The surface this binder covers is made mostly of a helix and a strand of a thioredoxin family protein from Bacillus sp. 165; the sequence shown may be a single domain of it. The binder is a nanobody, a small antibody domain that grips its target through three loops: CDR1, CDR2 and CDR3. All structures and binding outcomes below are computed predictions from modelled complexes, not measurements.

Target sequence: MCLLFVKSINCGVCDVVLEKTIGLLQEYPMIKSMLVPMDTVPQVAAEYLVFTAPALLFFVGGKEVSRHARFIKFEDLEREFHNWKELTE

Starting binder, the first template: EVQLVESGGGLVQPGGSLRLSCTASGMEFELILMGWYRQAPGNQRELAATIFFNGSTRYADSVKGRFTISRDKNTVYLQMNSLKPEDTAVYYCHLVELGRSFRLLNYWGQGTQVTVSS

Modelled complex:
């Protein structure tokens, strides 16, 4: 399972969301995490059809199963992680 | 390999102060953030404070106004004032790099004990 975090440079909201995401992922070591800085590698963000930051894309078995952007609710994200952990356990 | 060397823990009375430090070495990639997590007996590890490479800081609500995080190059400091018994925990230095293939790499110190007791 993999979580892709897309951020832009000098984005205070991105930093808040990134810190919370890193904190949440401490409870889910089976989820690999990645950070795409869209300002320096916009072609990678565009490949995933991400045009705004922050964005979180969640992958299971190499397939995108969800994405979260703009107004990210961490209760929803944690519930999703918990559900997938149980299904793959 | 990234190494984190922590210092500054100890025993202090309620209302006292401590200053934690953590020096990082062996970094090969872009630094994203450094910070401190803490774990009291029987609890999960929780964030205390974070400082991003750009200087932005974040704090847990329970420590706001009492703890101050700062960074000088590869050393991060946590100034802990007005300490309470509830602050008693093992404090872990935390570092995040952006590695190859955009992978976030987390590193942890061995922990330093902070005990607030009369």
């Amino acid at each position: 399972m993999c979580l892709l975090f897309v951020k832009s440079i000098n984005c205070g909201v991105c930093d808040v969301v990134l810190e919370k995401t890193i904190g949440l992922l401490q409870e889910y070591p089976m989820i690999k995490s990645m950070l795409v800085p869209m300002d320096t590698v916009p072609q990678v963000a565009a490949e995933y059809l991400v045009f705004t930051a922050p964005a979180l894309l969640f992958f299971v078995g190499g397939k995108e199963v969800s994405r979260h952007a703009r107004f990210i609710k961490f209760e929803d994200l944690e519930r999703e992680f918990h559900n997938w952990k149980e299904l793959t356990e | 390999e990234v190494q984190l060397v922590e210092s500054g823990g100890g025993l202090v009375q309620p209302g006292g102060s401590l200053r934690l430090s953590c020096t990082a070495s062996g970094m090969e990639f872009e630094l994203i953030l450094m910070g401190w997590y803490r774990q009291a007996p029987g609890n999960q590890r929780e964030l205390a404070a974070t400082i991003f490479f750009n200087g932005s800081t974040r704090y847990a609500d329970s420590v706001k106004g009492r703890f101050t995080i700062s960074r000088d190059k590869n050393t991060v400091y946590l100034q802990m004032n007005s300490l309470k018994p509830e602050d008693t925990a093992v404090y872990y230095c935390h570092l995040v790099e952006l590695g190859r293939s955009f992978r976030l790499l987390n590193y942890w110190g061995q922990g330093t004990q902070v005990t607030v007791s009369s």

Numbering simply runs along each chain as shown. On the target, the helix offers acidic D15 and E19, greasy I22 and polar Q26. The strand offers K32, S33, M34, L35 and P37, with V41 in a loop beyond. In the starting model, the binder's CDR2 faced the acidic end of the helix: F52 packed on D15, N54 hydrogen-bonded to D15, and R58 formed a salt bridge with E19. CDR3 covered the strand through L98, F102, R103 and L104, while V96 reached I22. Each variant below is compared with the template, the best design so far.

## Trial 1: F102G

In simulations of the complex with the target, the F102G variant was predicted to bind far less favorably than the template. F102, in CDR3, had packed on the target's P37, V41 and V44, and its backbone had hydrogen-bonded to L35. The model gave G102 no reliable position, so the new contacts cannot be read. Glycine has no side chain to fill a greasy patch, which probably contributed. The template stayed unchanged.

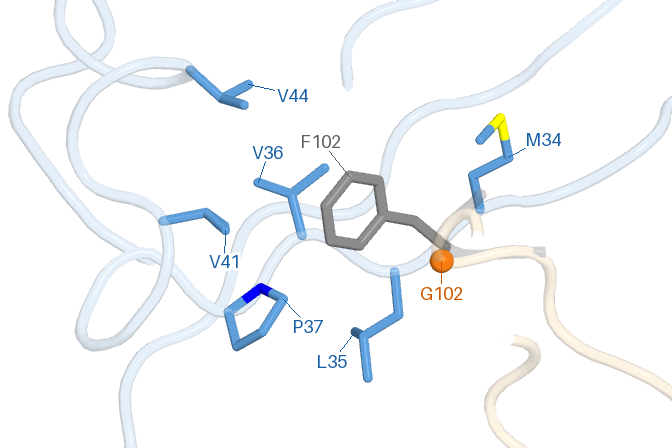
F102G beside target residues L35, P37, V41 and V44, with the old side chain in gray, the new residue in orange and the target in blue. In every panel, a dashed line is a polar contact in that particular model; the text counts only contacts that most of the models share.

## Trial 2: R58N

For binding to the target, R58N was predicted to be strongly harmful. In CDR2, R58 had packed on the target's V16 and E19 and paired its positive charge with the negative charge of E19. Asparagine is shorter and uncharged, so it could not replace that salt bridge, a likely part of the loss. N58 had no dependable modelled placement, and the template was kept.

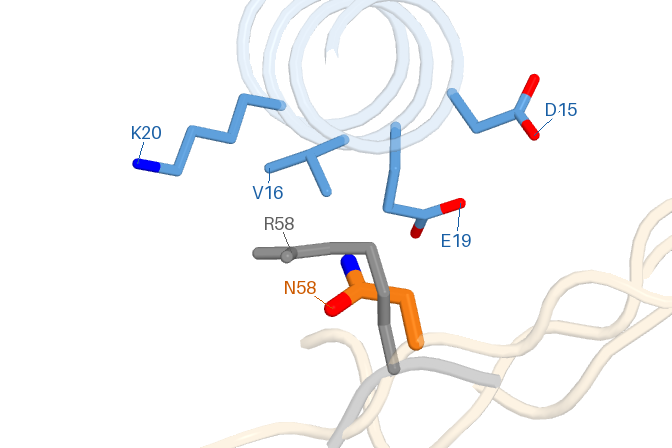
R58N in CDR2, drawn with target residues D15, V16, E19 and K20.

## Trial 3: F52M+R58N+F102G

Applied to this binder, F52M+R58N+F102G was predicted to be severely detrimental to binding the target. Two mutations were in CDR2, where F52 had packed on the target's D15 and R58 had bridged to E19. The third removed F102's side chain from the patch around P37 and V41. None of the new residues was placed with confidence. The trial cannot divide the blame, although R58N and F102G had each scored poorly alone. The template did not change.

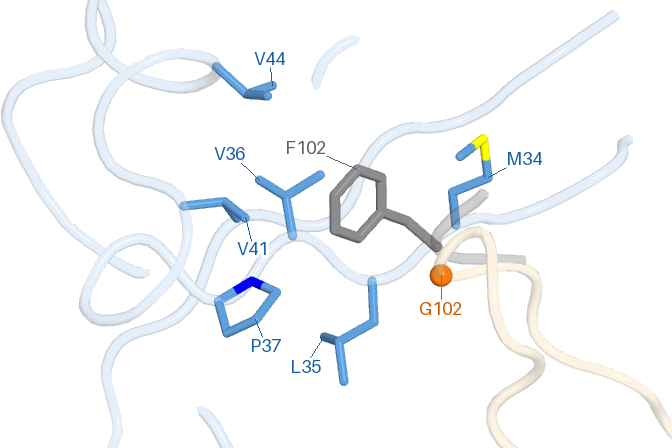
F102G from the triple variant, near target residues M34, L35, P37 and V41.

## Trial 4: R103E

In simulations of the complex with the target, the R103E variant was predicted to bind far less favorably than the template. R103, in CDR3, sat against the target's K32, positive beside positive. E103 still packed there and gained a salt bridge with K32, as its opposite charge would suggest. Yet neighboring binder residues lost ground: F102 no longer packed on V44, nor L104 on S33 and M34. Those losses may have outweighed the new charge pair. The template remained.

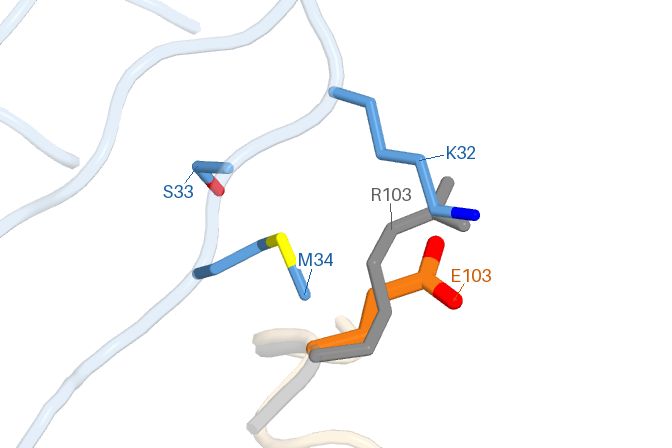
R103E in CDR3, with target residues K32, S33 and M34.

## Trial 5: F53Y

For binding to the target, F53Y was predicted to be strongly harmful. F53, in CDR2, had made no steady contact with the target. Y53, which adds a polar hydroxyl to the same ring, came only marginally near the target's K7. These contacts do not explain so large a predicted drop. The template carried on as before.

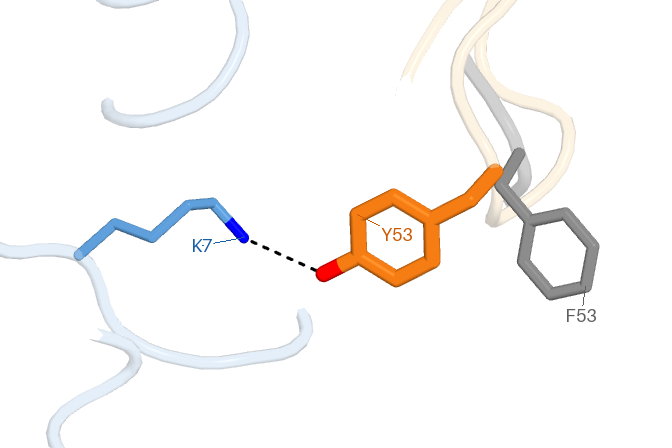
F53Y in CDR2, shown with target residue K7.

## Trial 6: F52A+N54T+L104H

Applied to this binder, F52A+N54T+L104H was predicted to be severely detrimental to binding the target. In CDR2, F52 had packed on the target's D15 and N54 had hydrogen-bonded to it. In CDR3, L104 had packed on S33, M34 and L35, with a backbone hydrogen bond to S33. The variant's own placement was too uncertain to show what replaced these contacts. Swapping greasy leucine for more polar histidine may have suited M34 and L35 poorly, but the three effects cannot be separated. The template was retained.

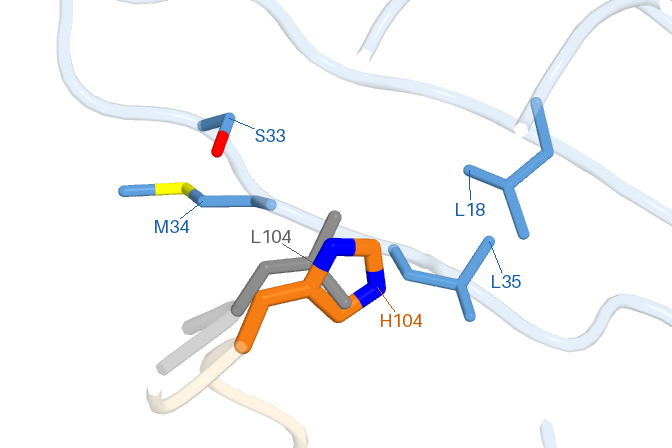
L104H, with the variant laid onto the earlier design's pose, near target residues L18, S33, M34 and L35.

## Trial 7: F52R+F102Y+R103K

In simulations of the complex with the target, the F52R+F102Y+R103K variant was predicted to bind far less favorably than the template. In CDR2, R52 kept its packing on the target's D15 and added a salt bridge with E19, a sensible match of charges. In CDR3, Y102 kept the backbone bond to L35 and the packing on P37, but lost V41 and V44. K103 gave up K32 for slight contact with S33 and M34. Elsewhere, the binder's L33 and T50 gained contacts with E19, while I32 lost L35 and L47 lost E19. The weaker greasy packing in CDR3 may have mattered, though no single mutation can be blamed. The template stood.

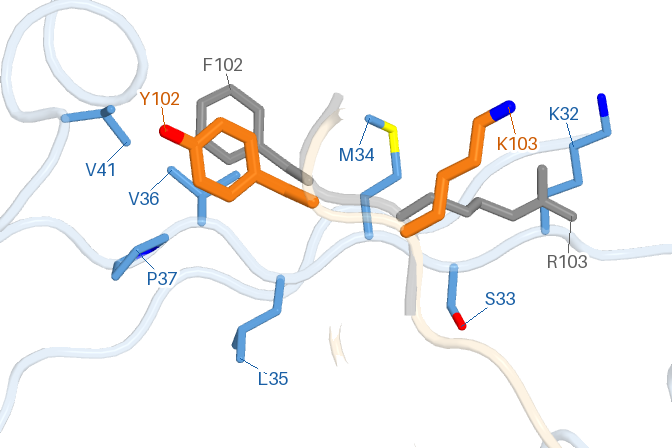
F102Y and R103K in CDR3, with target residues K32, L35, P37 and V41 among those drawn.

## Trial 8: F29S+L98Y+F102G

For binding to the target, F29S+L98Y+F102G was predicted to be harmful. Position 29, in CDR1, made no steady target contact before or after. In CDR3, Y98 kept L98's packing on the target's L35 and P37, and its side chain added a hydrogen bond to the backbone of L35. G102 kept its own backbone bond to L35 but lost all the side-chain packing on P37, V41 and V44. Binder residues I32 and L104 also lost contacts, with L35 and M34. The emptied greasy patch is a plausible cause, but the mutations were not tested separately. The template was unchanged.

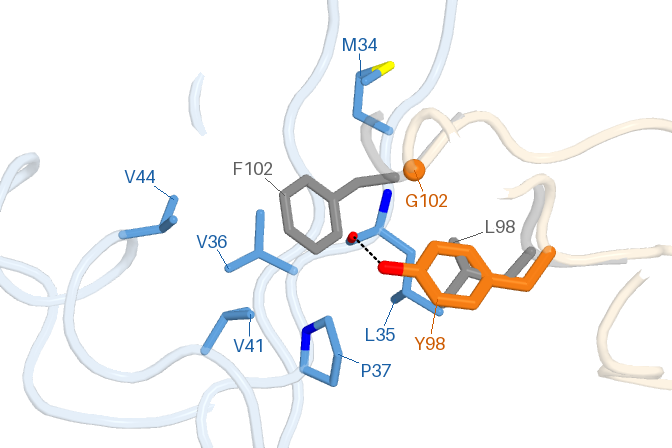
L98Y and F102G in CDR3, near target residues L35, P37, V41 and V44.

## Trial 9: S56E+V96Y+L98M

Applied to this binder, S56E+V96Y+L98M was predicted to be severely detrimental to binding the target. S56, in CDR2, had only grazed the target's D15. In CDR3, V96 had packed on I22 and L98 on L35 and P37. No trustworthy placement emerged for the new residues. Glutamate would bring negative charge toward acidic D15, a possible handicap, but its share is unknown. The template held.

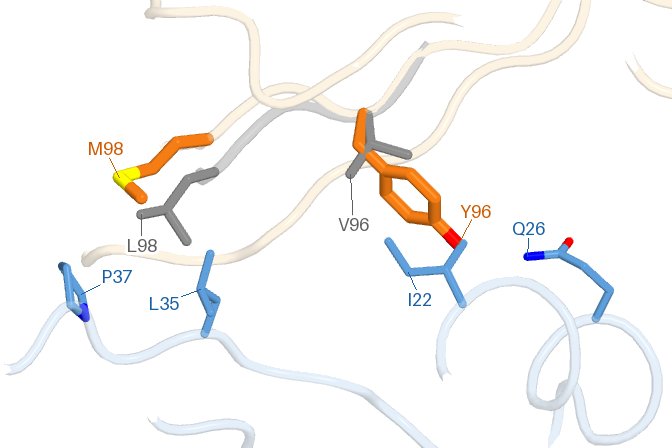
V96Y and L98M, with the variant laid onto the earlier design's pose, near target residues I22, Q26, L35 and P37.

## Trial 10: F52M

In simulations of the complex with the target, the F52M variant was predicted to bind far less favorably than the template. F52, in CDR2, had packed on the target's D15. Methionine is greasy too, but it lacks the aromatic ring. Its position was not modelled reliably, so the contacts offer no explanation. The template was not replaced.

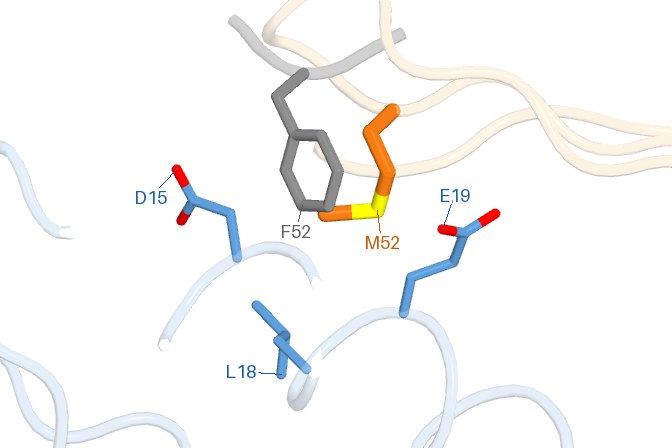
F52M in CDR2, with target residues D15, L18 and E19.

## Trial 11: F52M+F53Y+R58N

For binding to the target, F52M+F53Y+R58N was predicted to be beneficial, although each of these CDR2 mutations had scored far worse alone. M52 packed on the target's D15, L18 and E19, where F52 had reached only D15. Y53 hydrogen-bonded to K7 and D15 and packed on D15. N58 exchanged the salt bridge with E19 for a hydrogen bond.

Other binder residues shifted as well. L33 gained I22, T50 hydrogen-bonded to E19, and H94 packed on Q26, while I32, L47 and F102 each lost a contact. The gain probably depended on the mutations acting together, but no pair was tested by itself. This variant became the new template, with M52, Y53 and N58.

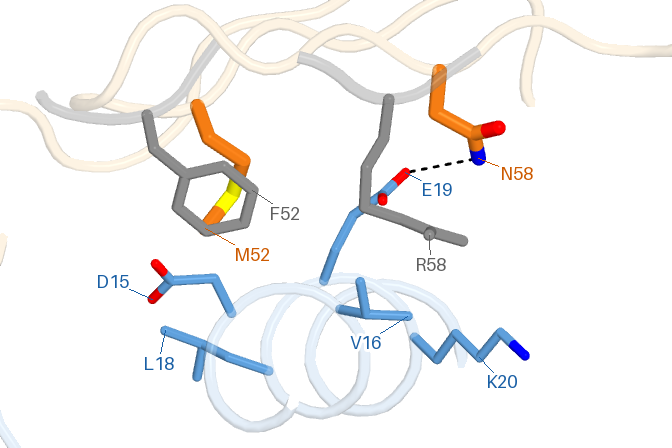
F52M and R58N in CDR2, with target residues D15, L18 and E19 among those drawn.

## Trial 12: R103E

Applied to this binder, now carrying the three CDR2 mutations, R103E was predicted to be detrimental to binding the target. R103 had packed on the target's K32 and M34, despite sharing a positive charge with K32. E103 again formed a salt bridge with K32 but lost its packing on M34. That lost packing may have cost more than the charge pair returned. The template from the previous trial was kept.

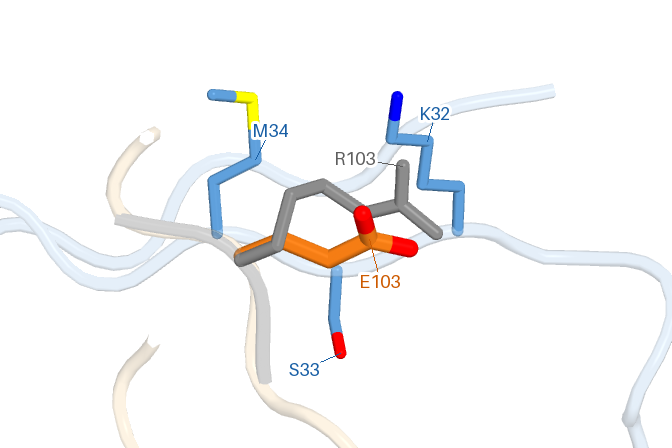
R103E in CDR3 on the updated template, with target residues K32, S33 and M34.

## Trial 13: S56R+F102G+R103E

In simulations of the complex with the target, the S56R+F102G+R103E variant was predicted to bind far less favorably than the template. R56, in CDR2, gained packing on the target's V16. In CDR3, G102 kept the backbone bond to L35 but lost V36, P37 and V41. E103 made no salt bridge this time and only grazed S33 and M34, while L104 gave up L35 for I22. The missing phenylalanine side chain probably hurt, though the result belongs to all three mutations. The template persisted.

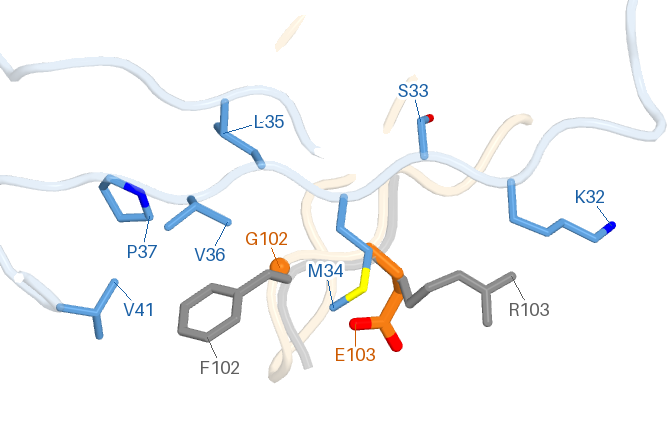
F102G and R103E in CDR3, with target residues K32, L35, P37 and V41 among those drawn.

## Trial 14: Y53W+L98G+S101L

For binding to the target, Y53W+L98G+S101L was predicted to be strongly harmful. Y53, in CDR2, had hydrogen-bonded to the target's K7 and D15. In CDR3, L98 had packed on L35, and S101 had lightly touched M34. The new residues could not be placed confidently. Glycine removes L98's greasy side chain, one likely cost among effects that cannot be untangled. The template was unaltered.

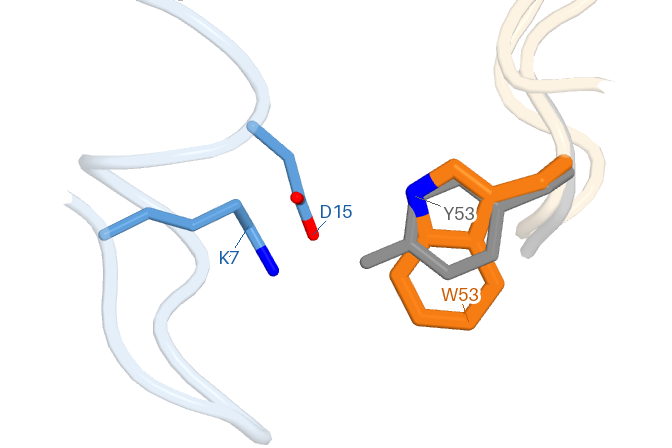
Y53W in CDR2, with target residues K7 and D15.

## Trial 15: Y53F+F102W+N106F

Applied to this binder, Y53F+F102W+N106F was predicted to be severely detrimental to binding the target. F53 lost Y53's hydrogen bonds to the target's K7 and D15, leaving only faint contact with D15. In CDR3, W102 kept the backbone bond to L35 and still packed on P37 and V41. F106 exchanged N106's hydrogen bond to Q26 for packing on L25 and Q26. Losing polar partners at two positions may explain part of the drop. The template stayed in place.

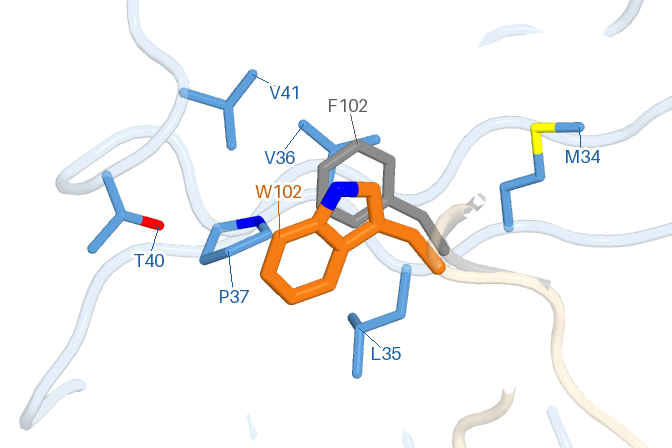
F102W in CDR3, near target residues L35, P37, T40 and V41.

## Trial 16: N58K+L104V+N106Y

In simulations of the complex with the target, the N58K+L104V+N106Y variant was predicted to bind far less favorably than the template. N58, in CDR2, had hydrogen-bonded to the target's E19. In CDR3, L104 had packed on S33 and L35, and N106 had hydrogen-bonded to Q26. Lysine's positive charge should suit E19 on paper, but valine is smaller than leucine and may have filled less space. With no reliable placement, neither idea can be checked. The template remained in use.

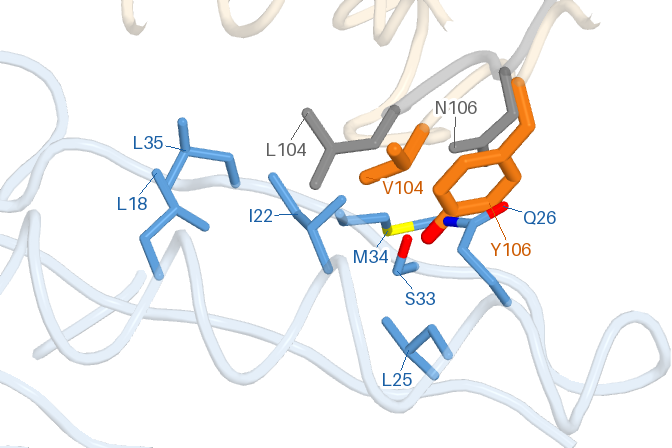
L104V and N106Y, with the variant laid onto the earlier design's pose, near target residues I22, Q26, S33 and L35.

## Trial 17: Y53L+V96L+L104G

For binding to the target, Y53L+V96L+L104G was predicted to be strongly harmful. Leucine at 53 cannot make the side-chain hydrogen bonds that Y53 had made to the target's K7 and D15. V96 had packed on I22, and L104 on S33 and L35. Glycine at 104 strips away that packing side chain. These losses plausibly added up, but the modelled placement was too uncertain to apportion them. The template was kept.

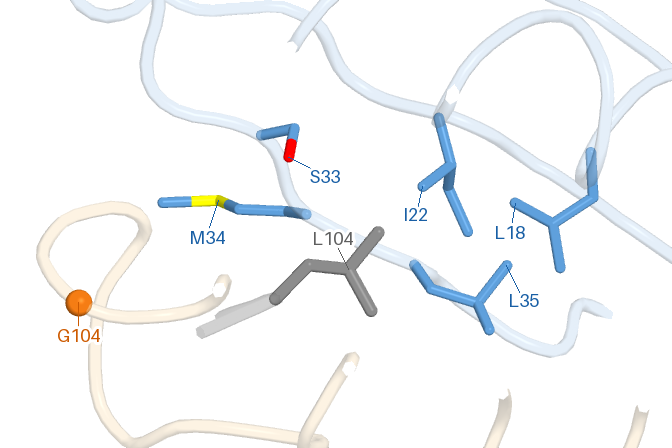
L104G, with the variant laid onto the earlier design's pose, near target residues I22, S33, M34 and L35.

## Trial 18: L33N

Applied to this binder, L33N was predicted to be severely detrimental to binding the target. L33, in CDR1, had packed on the target's E19 and I22. Asparagine is polar and probably a poorer partner for greasy I22. N33 had no dependable modelled position, but as a single mutation it alone accounts for the predicted change. The template was not updated.

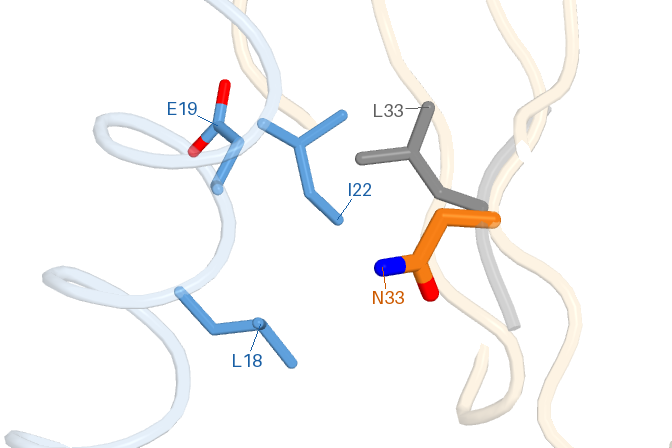
L33N, with the variant laid onto the earlier design's pose, near target residues L18, E19 and I22.

## Trial 19: G99T

In simulations of the complex with the target, the G99T variant was predicted to bind more favorably than the template. Position 99, in CDR3, made no steady target contact before or after. The only listed change was a loss: binder R103 no longer packed on M34. The contacts therefore do not explain the improvement. G99T was added to the template.

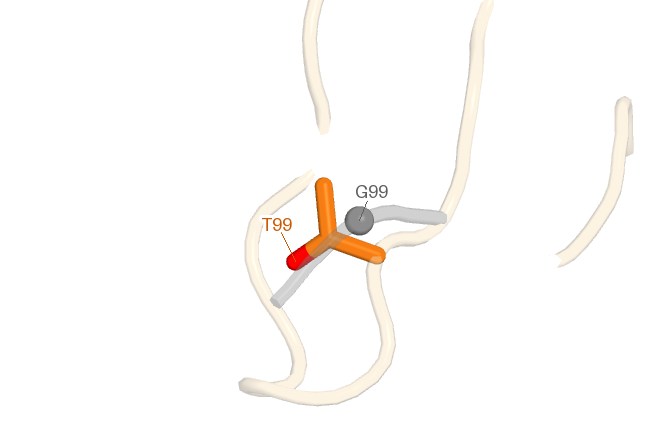
G99T in CDR3, with no target residue close enough to be drawn.

## The overall best

The best design carries F52M+F53Y+R58N+G99T and was predicted to bind far more favorably than the starting binder.

Final binder sequence: EVQLVESGGGLVQPGGSLRLSCTASGMEFELILMGWYRQAPGNQRELAATIMYNGSTNYADSVKGRFTISRDKNTVYLQMNSLKPEDTAVYYCHLVELTRSFRLLNYWGQGTQVTVSS

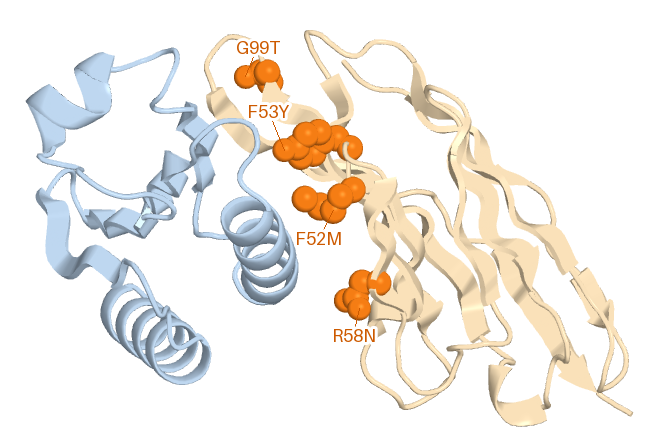
The whole final complex, with the target in pale blue, the binder in pale orange and the changed side chains as orange spheres.

## What this target wants from a binder

Against the target's strand, the predictions favor greasy CDR3 side chains. F102 covers V36, P37 and V41; glycine there did badly alone and in every combination, while tyrosine and tryptophan appeared only in unfavorable combinations. L98 and L104 fill the surface around L35, and no variant replacing either did well, though neither was tested alone.

Along the helix, the predictions favor greasy residues over I22, supplied by L33 and V96. Only L33 was tested singly, and polar asparagine failed there. Near D15, E19 and K7, they favor hydrogen-bonding side chains: T50, Y53, N54 and N58. M52 adds packing. Positions 52, 53 and 58 are best considered together, since their mutations looked poor singly and favorable as a set. At Q26, H94 and N106 supply polar contacts, and W108 packs.

The predictions advise against emptying greasy positions, and against trusting charge matching alone: R103E could pair with K32, yet scored worse on both templates. G99T is a reminder that a helpful mutation may lie outside the visible contacts, for reasons the model does not reveal.